The target is a DUF6984 family protein from Sphingobacterium daejeonense, possibly a single domain of it, and the site lies across several strands and their neighbouring loops.

Target sequence: MENRNLNIQEVLFVESLLKDTVEWKKYILQLRTAKIIDLNVKYCLRFLLQEYNYNDIETFGSNMLQKQVIDLDSVPVLISLDLDRNGNLYELDVWKSDFSDISINIFDTKVVVVNRH

Starting binder, a 123-residue nanobody: QVQLVESGGGLVQAGGSLRLSCAASGAIKFLKAMTWFRQAPGKEREFVAAVYIGDGLTTYLPSVKGRFTISRDNAKNTVYLQMSSLKPEDTAVYYCGGRPRAIITSDIDRLYWGQGTQVTVSS

Predicted starting complex, target first:
């Protein structure tokens, strides 16, 4: 199982999603000490927190938030942050709703994230 | 390990309505989203609509937005596609898809697929 550090664009993007959450300080601390499992899926991150046992990493708990951004072809790209069973950061999941390739750079600071009603 | 069964297809006149159903069974806790795709003869499979399990966020192909509505019955693990103002160009086999949560790859082959239900819209 390969893991790596998050890069600055990944950190900034996830922090921008967290800023409006109730427990944002907790999650930002987790994010800044995490590594990721490289799933070889563009924009998707599986978080490994330092206190994690690798044998527990497949323990999805809940969806914390979901947002969307409109790609250049007007097809929505869905963005989800999920928590594990203990309420800790688990996964950033990014998928284009028609399963075609994503054209915009999701981690670009100029991307406008549109909240769902 | 997830089974998807579509129903509700049929023949309908242009301007009419149909409601498609997709019942999910098996390891359904691994599903993150349920989707509808369609495939007309000689064409590639085309996205129609998706609903994200959890907060219920929905997305639509632009050409069906406002005419089709995807919804989910959490108690029955069933997803619906309410189709109205149907046009001949909506004629296709409609497939229910399930996007898993487990090991993620980026291609469409990661979806669980049903067998499809035919929708035919006469002019």
């Amino acid at each position: 199982m390969e893991n790596r550090n998050l890069n600055i664009q990944e950190v900034l993007f996830v922090e921008s999603l967290l800023k409006d959450t109730v427990e944002w300080k907790k999650y930002i601390l987790q994010l800044r000490t995490a590594k990721i499992i490289d799933l070889n899926v563009k924009y998707c991150l599986r978080f490994l927190l330092q206190e994690y046992n690798y044998n527990d990493i497949e323990t999805f708990g809940s969806n914390m938030l979901q947002k969307q951004v409109i790609d250049l072809d007007s097809v929505p790209v869905l963005i989800s942050l999920d928590l594990d069973r203990n309420g800790n950061l688990y996964e950033l999941d990014v998928w284009k709703s028609d399963f075609s390739d994503i054209s915009i750079n999701i981690f670009d600071t100029k991307v406008v994230v549109v909240n769902r009603h | 390990q997830v089974q998807l069964v579509e129903s509700g297809g049929g023949l309908v006149q242009a301007g009419g309505s149909l409601r498609l159903s997709c019942a999910a069974s098996g390891a359904i806790k691994f599903l993150k989203a349920m989707t509808w795709f369609r495939q007309a003869p000689g064409k590639e499979r085309e996205f129609v609509a998706a609903v994200y399990i959890g907060d219920g966020l929905t997305t639509y192909l632009p050409s069906v937005k406002g005419r089709f509505t995807i919804s989910r019955d959490n108690a029955k693990n069933t997803v619906y596609l309410q189709m109205s103002s149907l046009k001949p160009e909506d004629t296709a086999v409609y497939y229910c898809g399930g996007r898993p949560r487990a090991i993620i790859t980026s291609d469409i082959d990661r979806l669980y697929w049903g067998q499809g239900t035919q929708v035919t819209v006469s002019s």

Numbering is sequential along each chain, with no antibody scheme applied. The target's strands present Q66, L78, S80, D82, E91, D93 and W95, flanked by loop residues such as L39, V41, F60, S97 and F99 and by helical I57. All structures and changes in binding come from computation, not experiment. Each round makes replacements in the binder and is compared with the baseline, the best design up to that point.

Round 1 combines Y52F in CDR2 with L111M in CDR3, and predicted binding is unchanged. Phenylalanine keeps the tyrosine's contacts with target Q66, L78 and W95, while methionine rests against target F99 as leucine does. The tyrosine hydroxyl appears dispensable in this pose. The starting design remains the baseline.

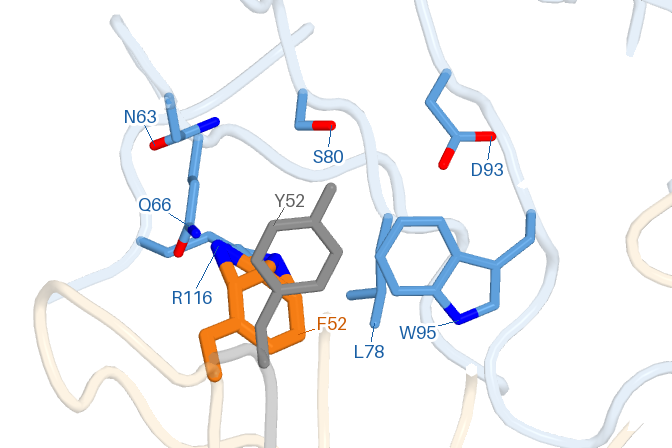
Y52F near target Q66, L78 and W95, with the old side chain gray, the new one orange and target residues blue, as in all close-ups. Only one of the repeated predictions is pictured each time, with dashes for its possible hydrogen bonds; the text follows the consensus of the predictions, so the two can differ.

In round 2, G54A in CDR2 is predicted to be beneficial. Glycine has no stable contact, and alanine only grazes target Q66, but the pose shifts. Binder Y52 gains hydrogen bonds to target W95 and the S97 backbone, framework residue F47 moves from target S97 to F99, and binder A33 leaves W95. The gain probably reflects this reseating more than the added methyl group's own contact. G54A is carried forward.

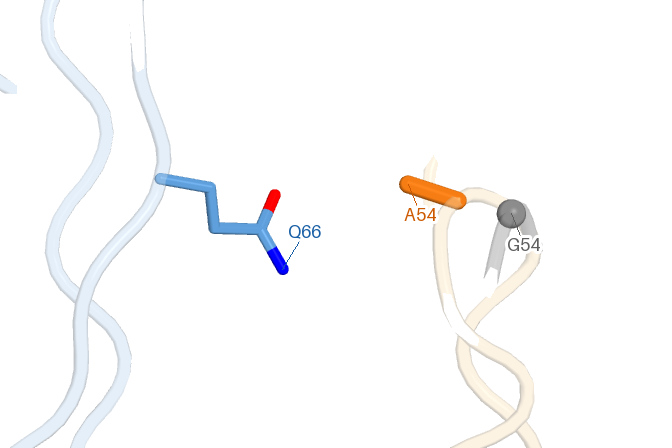
G54A beside target Q66, with the old binder laid onto the new pose.

Round 3 introduces R101P and I108F, both in CDR3, and predicted binding is greatly improved. Proline keeps the arginine's contact with target F60. Isoleucine only brushes target F99, whereas the larger phenylalanine lies against V41. Binder K32 also gains a salt bridge to target E91, and binder D55 a hydrogen bond to Q66. Nonpolar packing and a stiffer loop could both contribute, but the replacements are not tested separately. Both enter the baseline.

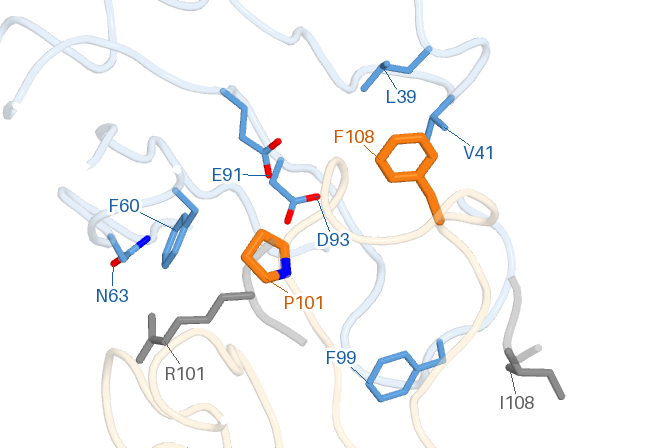
R101P and I108F with target residues including V41, F60 and F99.

With T35V in CDR1, the round 4 design is predicted to bind more weakly. Both side chains touch target F99, and the small rearrangements elsewhere do not explain the decline. Valine has nearly the shape of threonine, so the missing hydroxyl may matter, perhaps within the binder itself. T35 is retained.

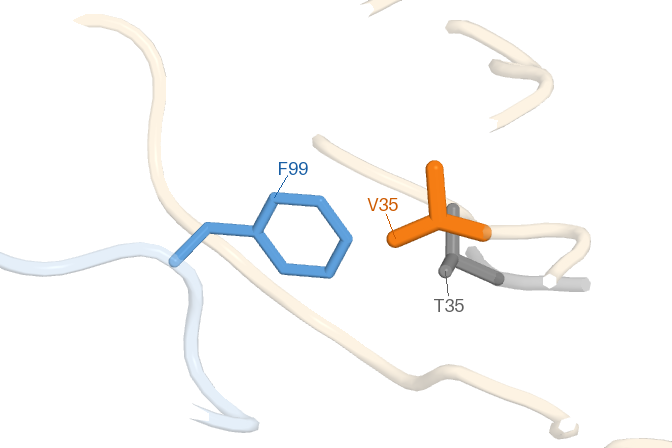
T35V next to target F99.

Round 5 tests A102P in CDR3, which is predicted to be strongly deleterious. Alanine touches target C44 and makes a backbone hydrogen bond to E91. Proline instead bonds through its backbone to target R46 and leans on E91 and D93, while CDR2 loses hydrogen bonds to Q66 and S97. With its constrained ring and no amide hydrogen, proline probably disturbs the pairing of this loop with the target strand. A102 stays.

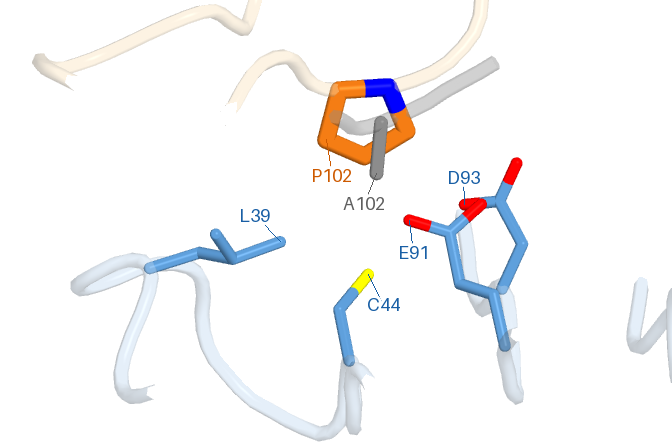
A102P among target L39, C44, E91 and D93.

Round 6 pairs A33F in CDR1 with F108E in CDR3, and the design is much less likely to bind, by the model. Position 33 trades a marginal contact with target F99 for packing on W95, and glutamate at 108 loses the contact with V41. Binder T35 and F47 both leave target F99, and binder F30 leaves F60. Crowding by the new ring or the loss of a nonpolar contact could be responsible. Neither replacement is kept.

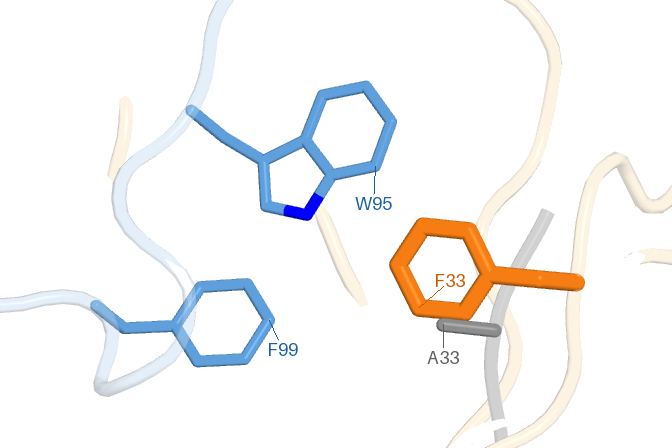
A33F near target W95 and F99.

In round 7, T59S in CDR2 and R99V in CDR3 leave predicted binding sharply reduced. Threonine only skims target S97, and serine meets P76 in a shifted pose. Binder R99 forms a salt bridge with target D93 and lies along W95 and F99, but valine reaches only W95. Binder T35 and F47 also lose target F99. Uncovering that ring is a plausible cause, although either replacement may drive it. The baseline stands.

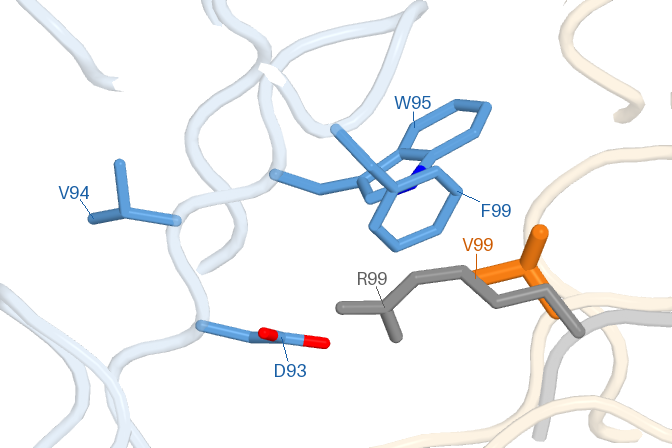
R99V with target D93, V94, W95 and F99.

Round 8 makes Y52S in CDR2 and P101L in CDR3, and the design is predicted to bind more tightly. Tyrosine's contacts with target L78 and S97 give way to a hydrogen bond from serine to Q66, while leucine takes over the proline's contact with F60. Binder A50 now reaches target F99, and binder K32 exchanges its salt bridge with E91 for a hydrogen bond to S80. A smaller residue at 52 may let the surfaces settle closer, though this round cannot divide the credit. Both are carried forward.

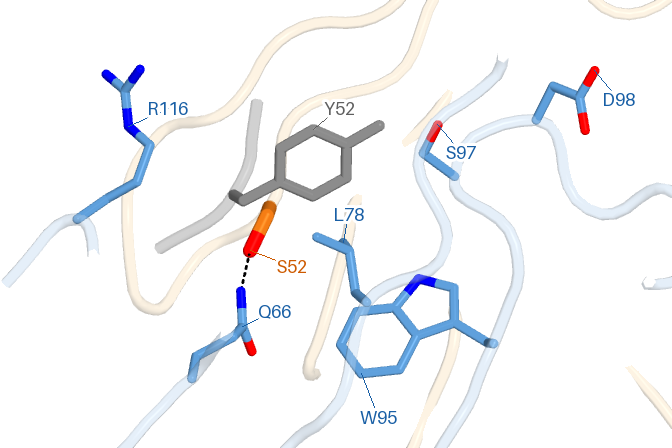
Y52S with target residues including Q66, L78, W95 and S97.

Round 9 combines F30I in CDR1 with S52V in CDR2 and is predicted to be neutral. Isoleucine gives up the phenylalanine's contacts with target I57 and F60. Valine cannot hydrogen-bond to Q66 as serine does, but packs against L78. Unless the effects cancel, neither the ring at 30 nor the hydroxyl at 52 is essential. The baseline is unchanged.

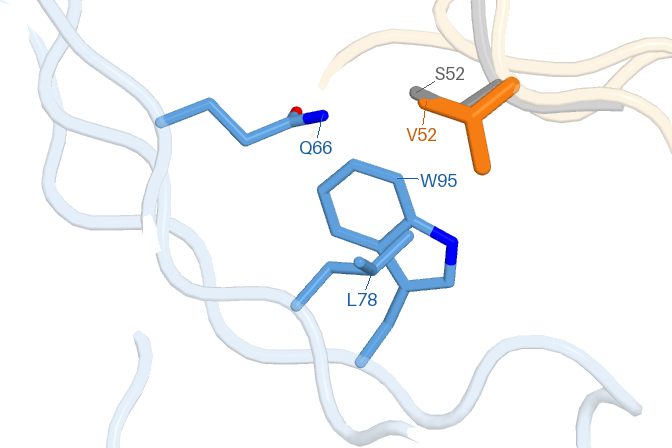
S52V beside target Q66, L78 and W95.

In round 10, the reversion S52Y in CDR2 is predicted to be strongly deleterious. In place of the serine's bond to target Q66, tyrosine lies against Q66 and W95 and hydrogen-bonds to S80. However, binder F47 and A50 lose target F99, and binder K32 loses W95. Earlier baselines accommodate an aromatic residue here, but with leucine at 101 the ring seems to displace more useful contacts. This isolates an advantage for S52 in the current background, and it is retained.

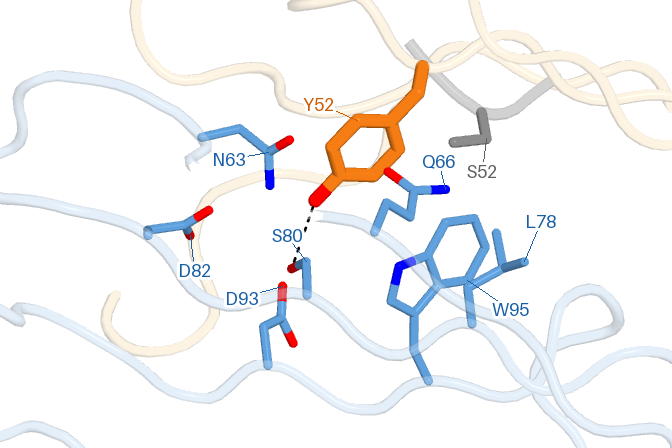
S52Y among target residues including Q66, S80 and W95.

Round 11 tests R99L in CDR3, and predicted binding is essentially unchanged. Leucine loses the salt bridge to target D93 but still covers both W95 and F99, unlike the valine of round 7. This suggests that nonpolar reach matters more than charge at this position. The baseline keeps R99.

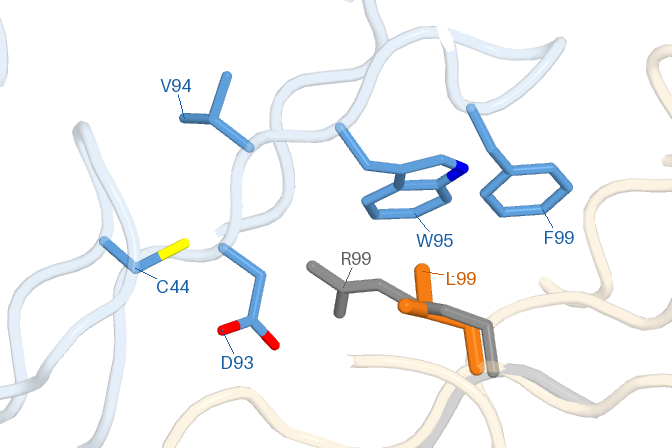
R99L with target residues including D93, W95 and F99.

The round 12 replacements, T105S and S106T in CDR3, are together predicted to be neutral. Position 105 loses a faint contact with target V41, and position 106 loses both its packing on L39 and its hydrogen bond to that residue's backbone. These contacts appear to contribute little. Neither replacement is adopted.

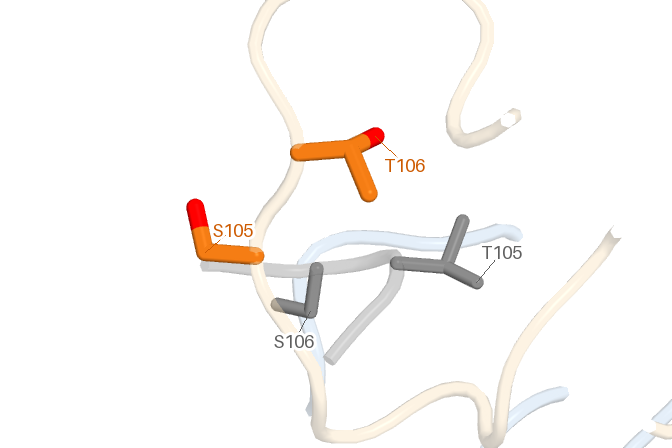
T105S and S106T, with the old binder laid onto the new pose and no target residue close enough to be drawn.

Round 13 places D55Q and T59L in CDR2, and the design is far less likely to bind, by the model. In the baseline, binder D55 hydrogen-bonds to target Q66 and touches R116, while binder T59 hydrogen-bonds to S97. The variant has no reliable pose, so its contacts cannot be read. Removing a negative charge near R116 or a hydroxyl beside S97 could account for the result. Both are discarded.

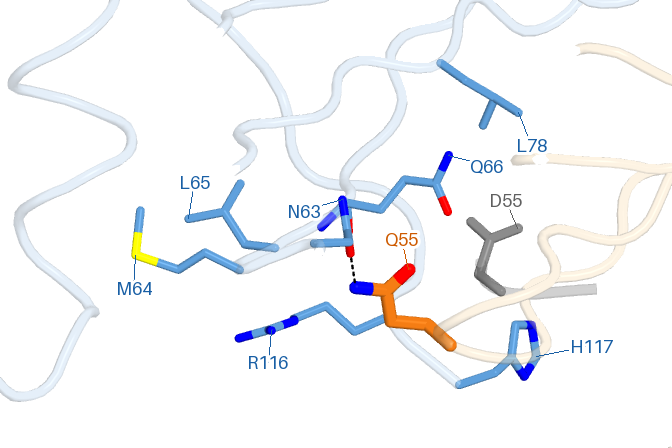
D55Q near target residues including Q66, R116 and H117.

With L57K in CDR2 and R99Q in CDR3, round 14 shows greatly reduced predicted binding. Binder L57 ordinarily sits against target Q68, P76 and L78, and binder R99 against D93, W95 and F99. The model cannot place the variant with confidence. Lysine brings a charge to a largely nonpolar patch and glutamine is a poorer cover for aromatic rings, so either may be at fault. The baseline holds.

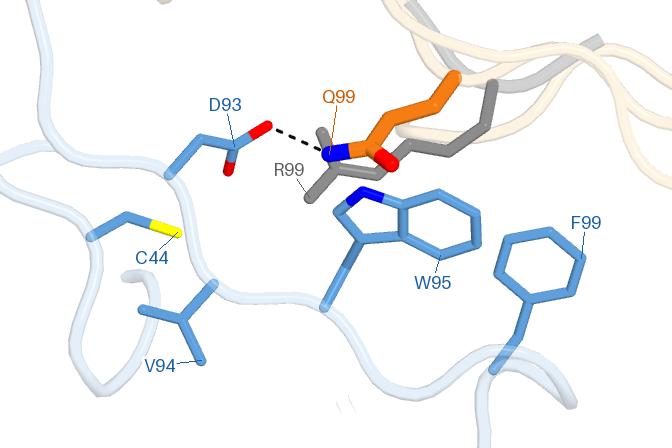
R99Q with target residues including D93, W95 and F99.

Round 15 introduces A50R and L57W, both in CDR2, and the design is predicted to bind much more weakly. No dependable pose remains to replace the contacts of binder A50 with target F99 and of binder L57 with Q68, P76 and L78. Both new side chains are bulkier, and arginine adds charge beside an aromatic ring, so crowding or charge burial is plausible. Neither is kept.

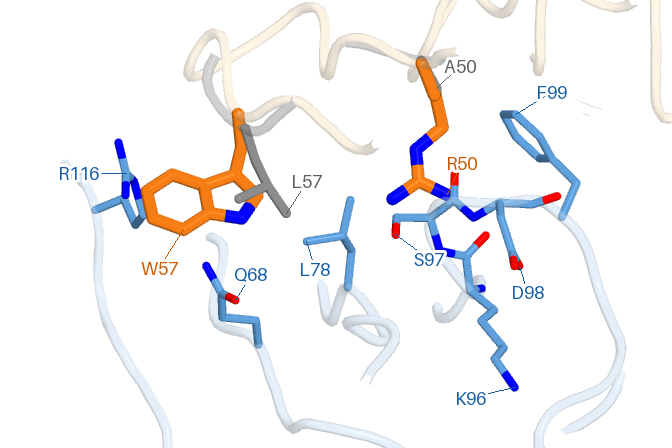
A50R and L57W near target residues including Q68, L78 and F99, with the variant laid onto the earlier design's pose.

In round 16, R99F and I104V in CDR3 leave predicted binding about the same. The new phenylalanine covers target W95 and F99, and valine keeps the isoleucine's contact with target I57. Binder R110 picks up a salt bridge to target D93, which may offset the one lost at 99. As in round 11, a sufficiently large nonpolar side chain appears able to stand in for arginine. The baseline is retained.

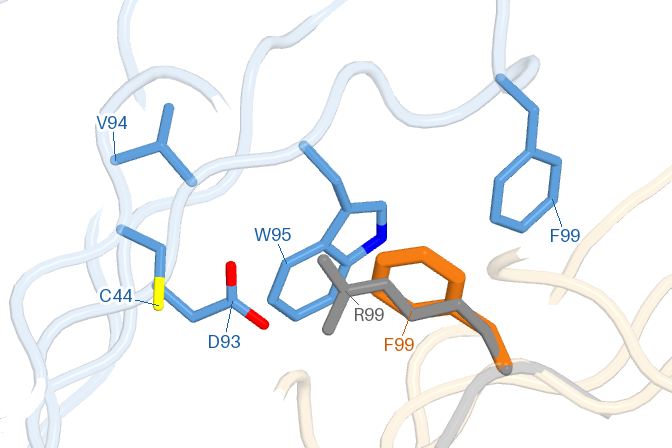
R99F on the binder, near target D93, W95 and F99.

Round 17 combines K32T in CDR1 with P100W in CDR3, and the pair is predicted to be neutral. Threonine keeps the lysine's contact with target W95 but loses its hydrogen bond to S80 and its salt bridges to D82 and D93. Proline just grazes D93, and tryptophan finds no stable partner. Binder K29 gains contacts with target F60 and G61, which may compensate, but the lysine's charge pairs seem less important than they look. Neither replacement is carried forward.

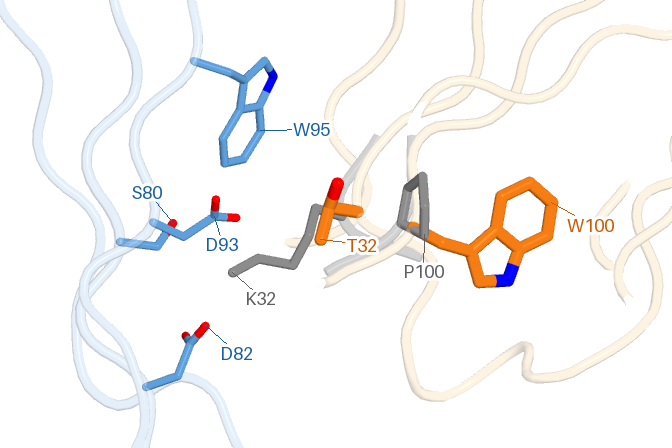
K32T and P100W with target S80, D82, D93 and W95.

For round 18, S52G in CDR2 and L101D in CDR3 are together predicted to be strongly deleterious. Glycine loses the serine's hydrogen bond to target Q66. Aspartate still touches F60, but brings a negative charge near target D82, E91 and D93. Binder A50 also leaves target F99. Repulsion or a looser CDR2 could explain the result, and the two cannot be separated. Both are discarded.

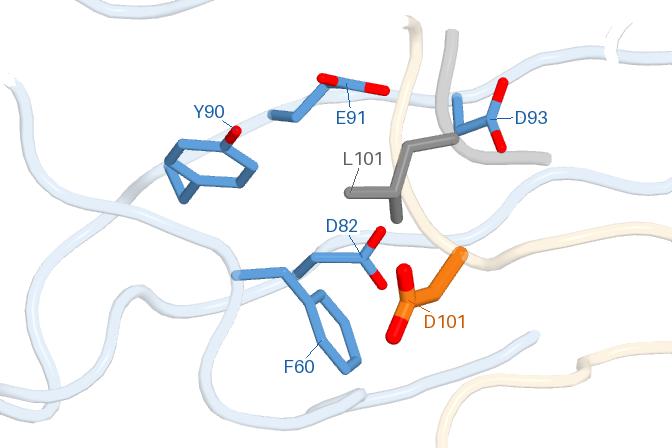
L101D near target F60, D82, E91 and D93.

Round 19 tests A50D in CDR2, and predicted binding is greatly reduced. Alanine rests on target F99, whereas the aspartate variant cannot be placed with confidence. A carboxylate is probably costly to bury against that ring, especially near target D98. Together with round 15, this suggests a preference for a small, uncharged residue. A50 stays.

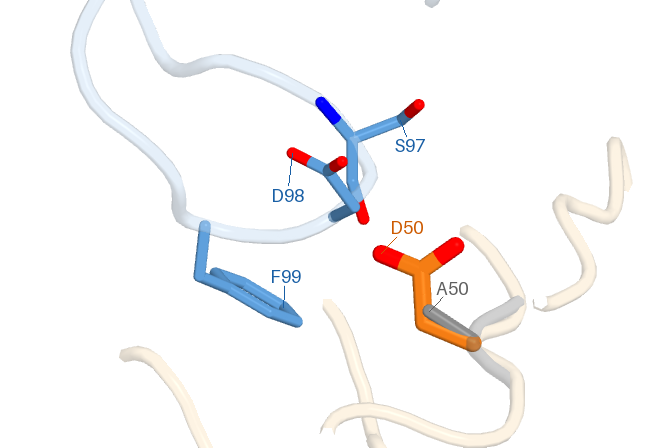
A50D beside target S97, D98 and F99, with the variant laid onto the earlier design's pose.

The best design overall is that of round 8, which differs from the start by Y52S, G54A, R101L and I108F. It is predicted to bind much more tightly than the starting nanobody, and its interface is modelled with confidence.

Final sequence: QVQLVESGGGLVQAGGSLRLSCAASGAIKFLKAMTWFRQAPGKEREFVAAVSIADGLTTYLPSVKGRFTISRDNAKNTVYLQMSSLKPEDTAVYYCGGRPLAIITSDFDRLYWGQGTQVTVSS

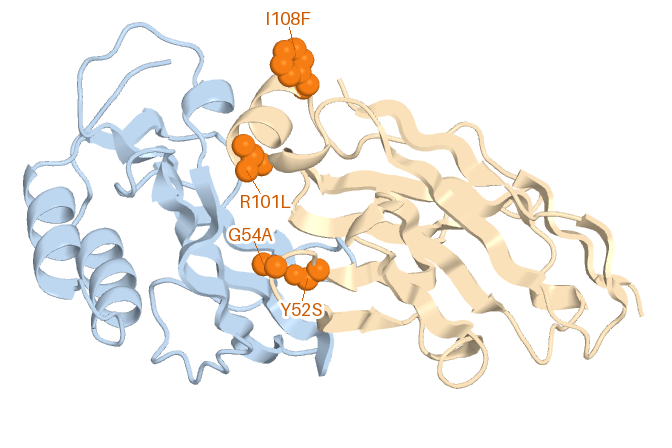
The final complex, with the target pale blue, the binder pale orange and side chains that differ from the start as orange spheres.

Against this target, the predictions favor close, largely nonpolar coverage of F99 and W95. Binder T35, F37, F47, A50, R99 and L111 surround target F99, and several of the largest predicted losses coincide with its partial uncovering. Binder position 99 does best with a side chain that spans both rings, whether arginine, leucine or phenylalanine. Position 50 favors alanine over charged residues, and position 35 threonine over valine.

In CDR2, the favored arrangement is serine or valine at 52, alanine at 54 and leucine at 57 against target P76 and L78. Binder D55 and T59 supply hydrogen bonds to target Q66 and S97, although replacements at 55, 57 and 59 are tested only in pairs. In CDR3, the predictions favor a nonpolar residue at 101 against target F60, and an alanine at 102 whose backbone can pair with E91. F108 arrives with a large predicted gain, but has no stable target contact in the final model, so its role is uncertain.

The salt bridges of binder K32 and R99 and the contacts of F30 and S106 appear replaceable. The predictions argue against charge at binder position 50, proline at 102, tyrosine at 52 alongside L101 and, less certainly, an acidic residue at 101 facing the target's own carboxylates.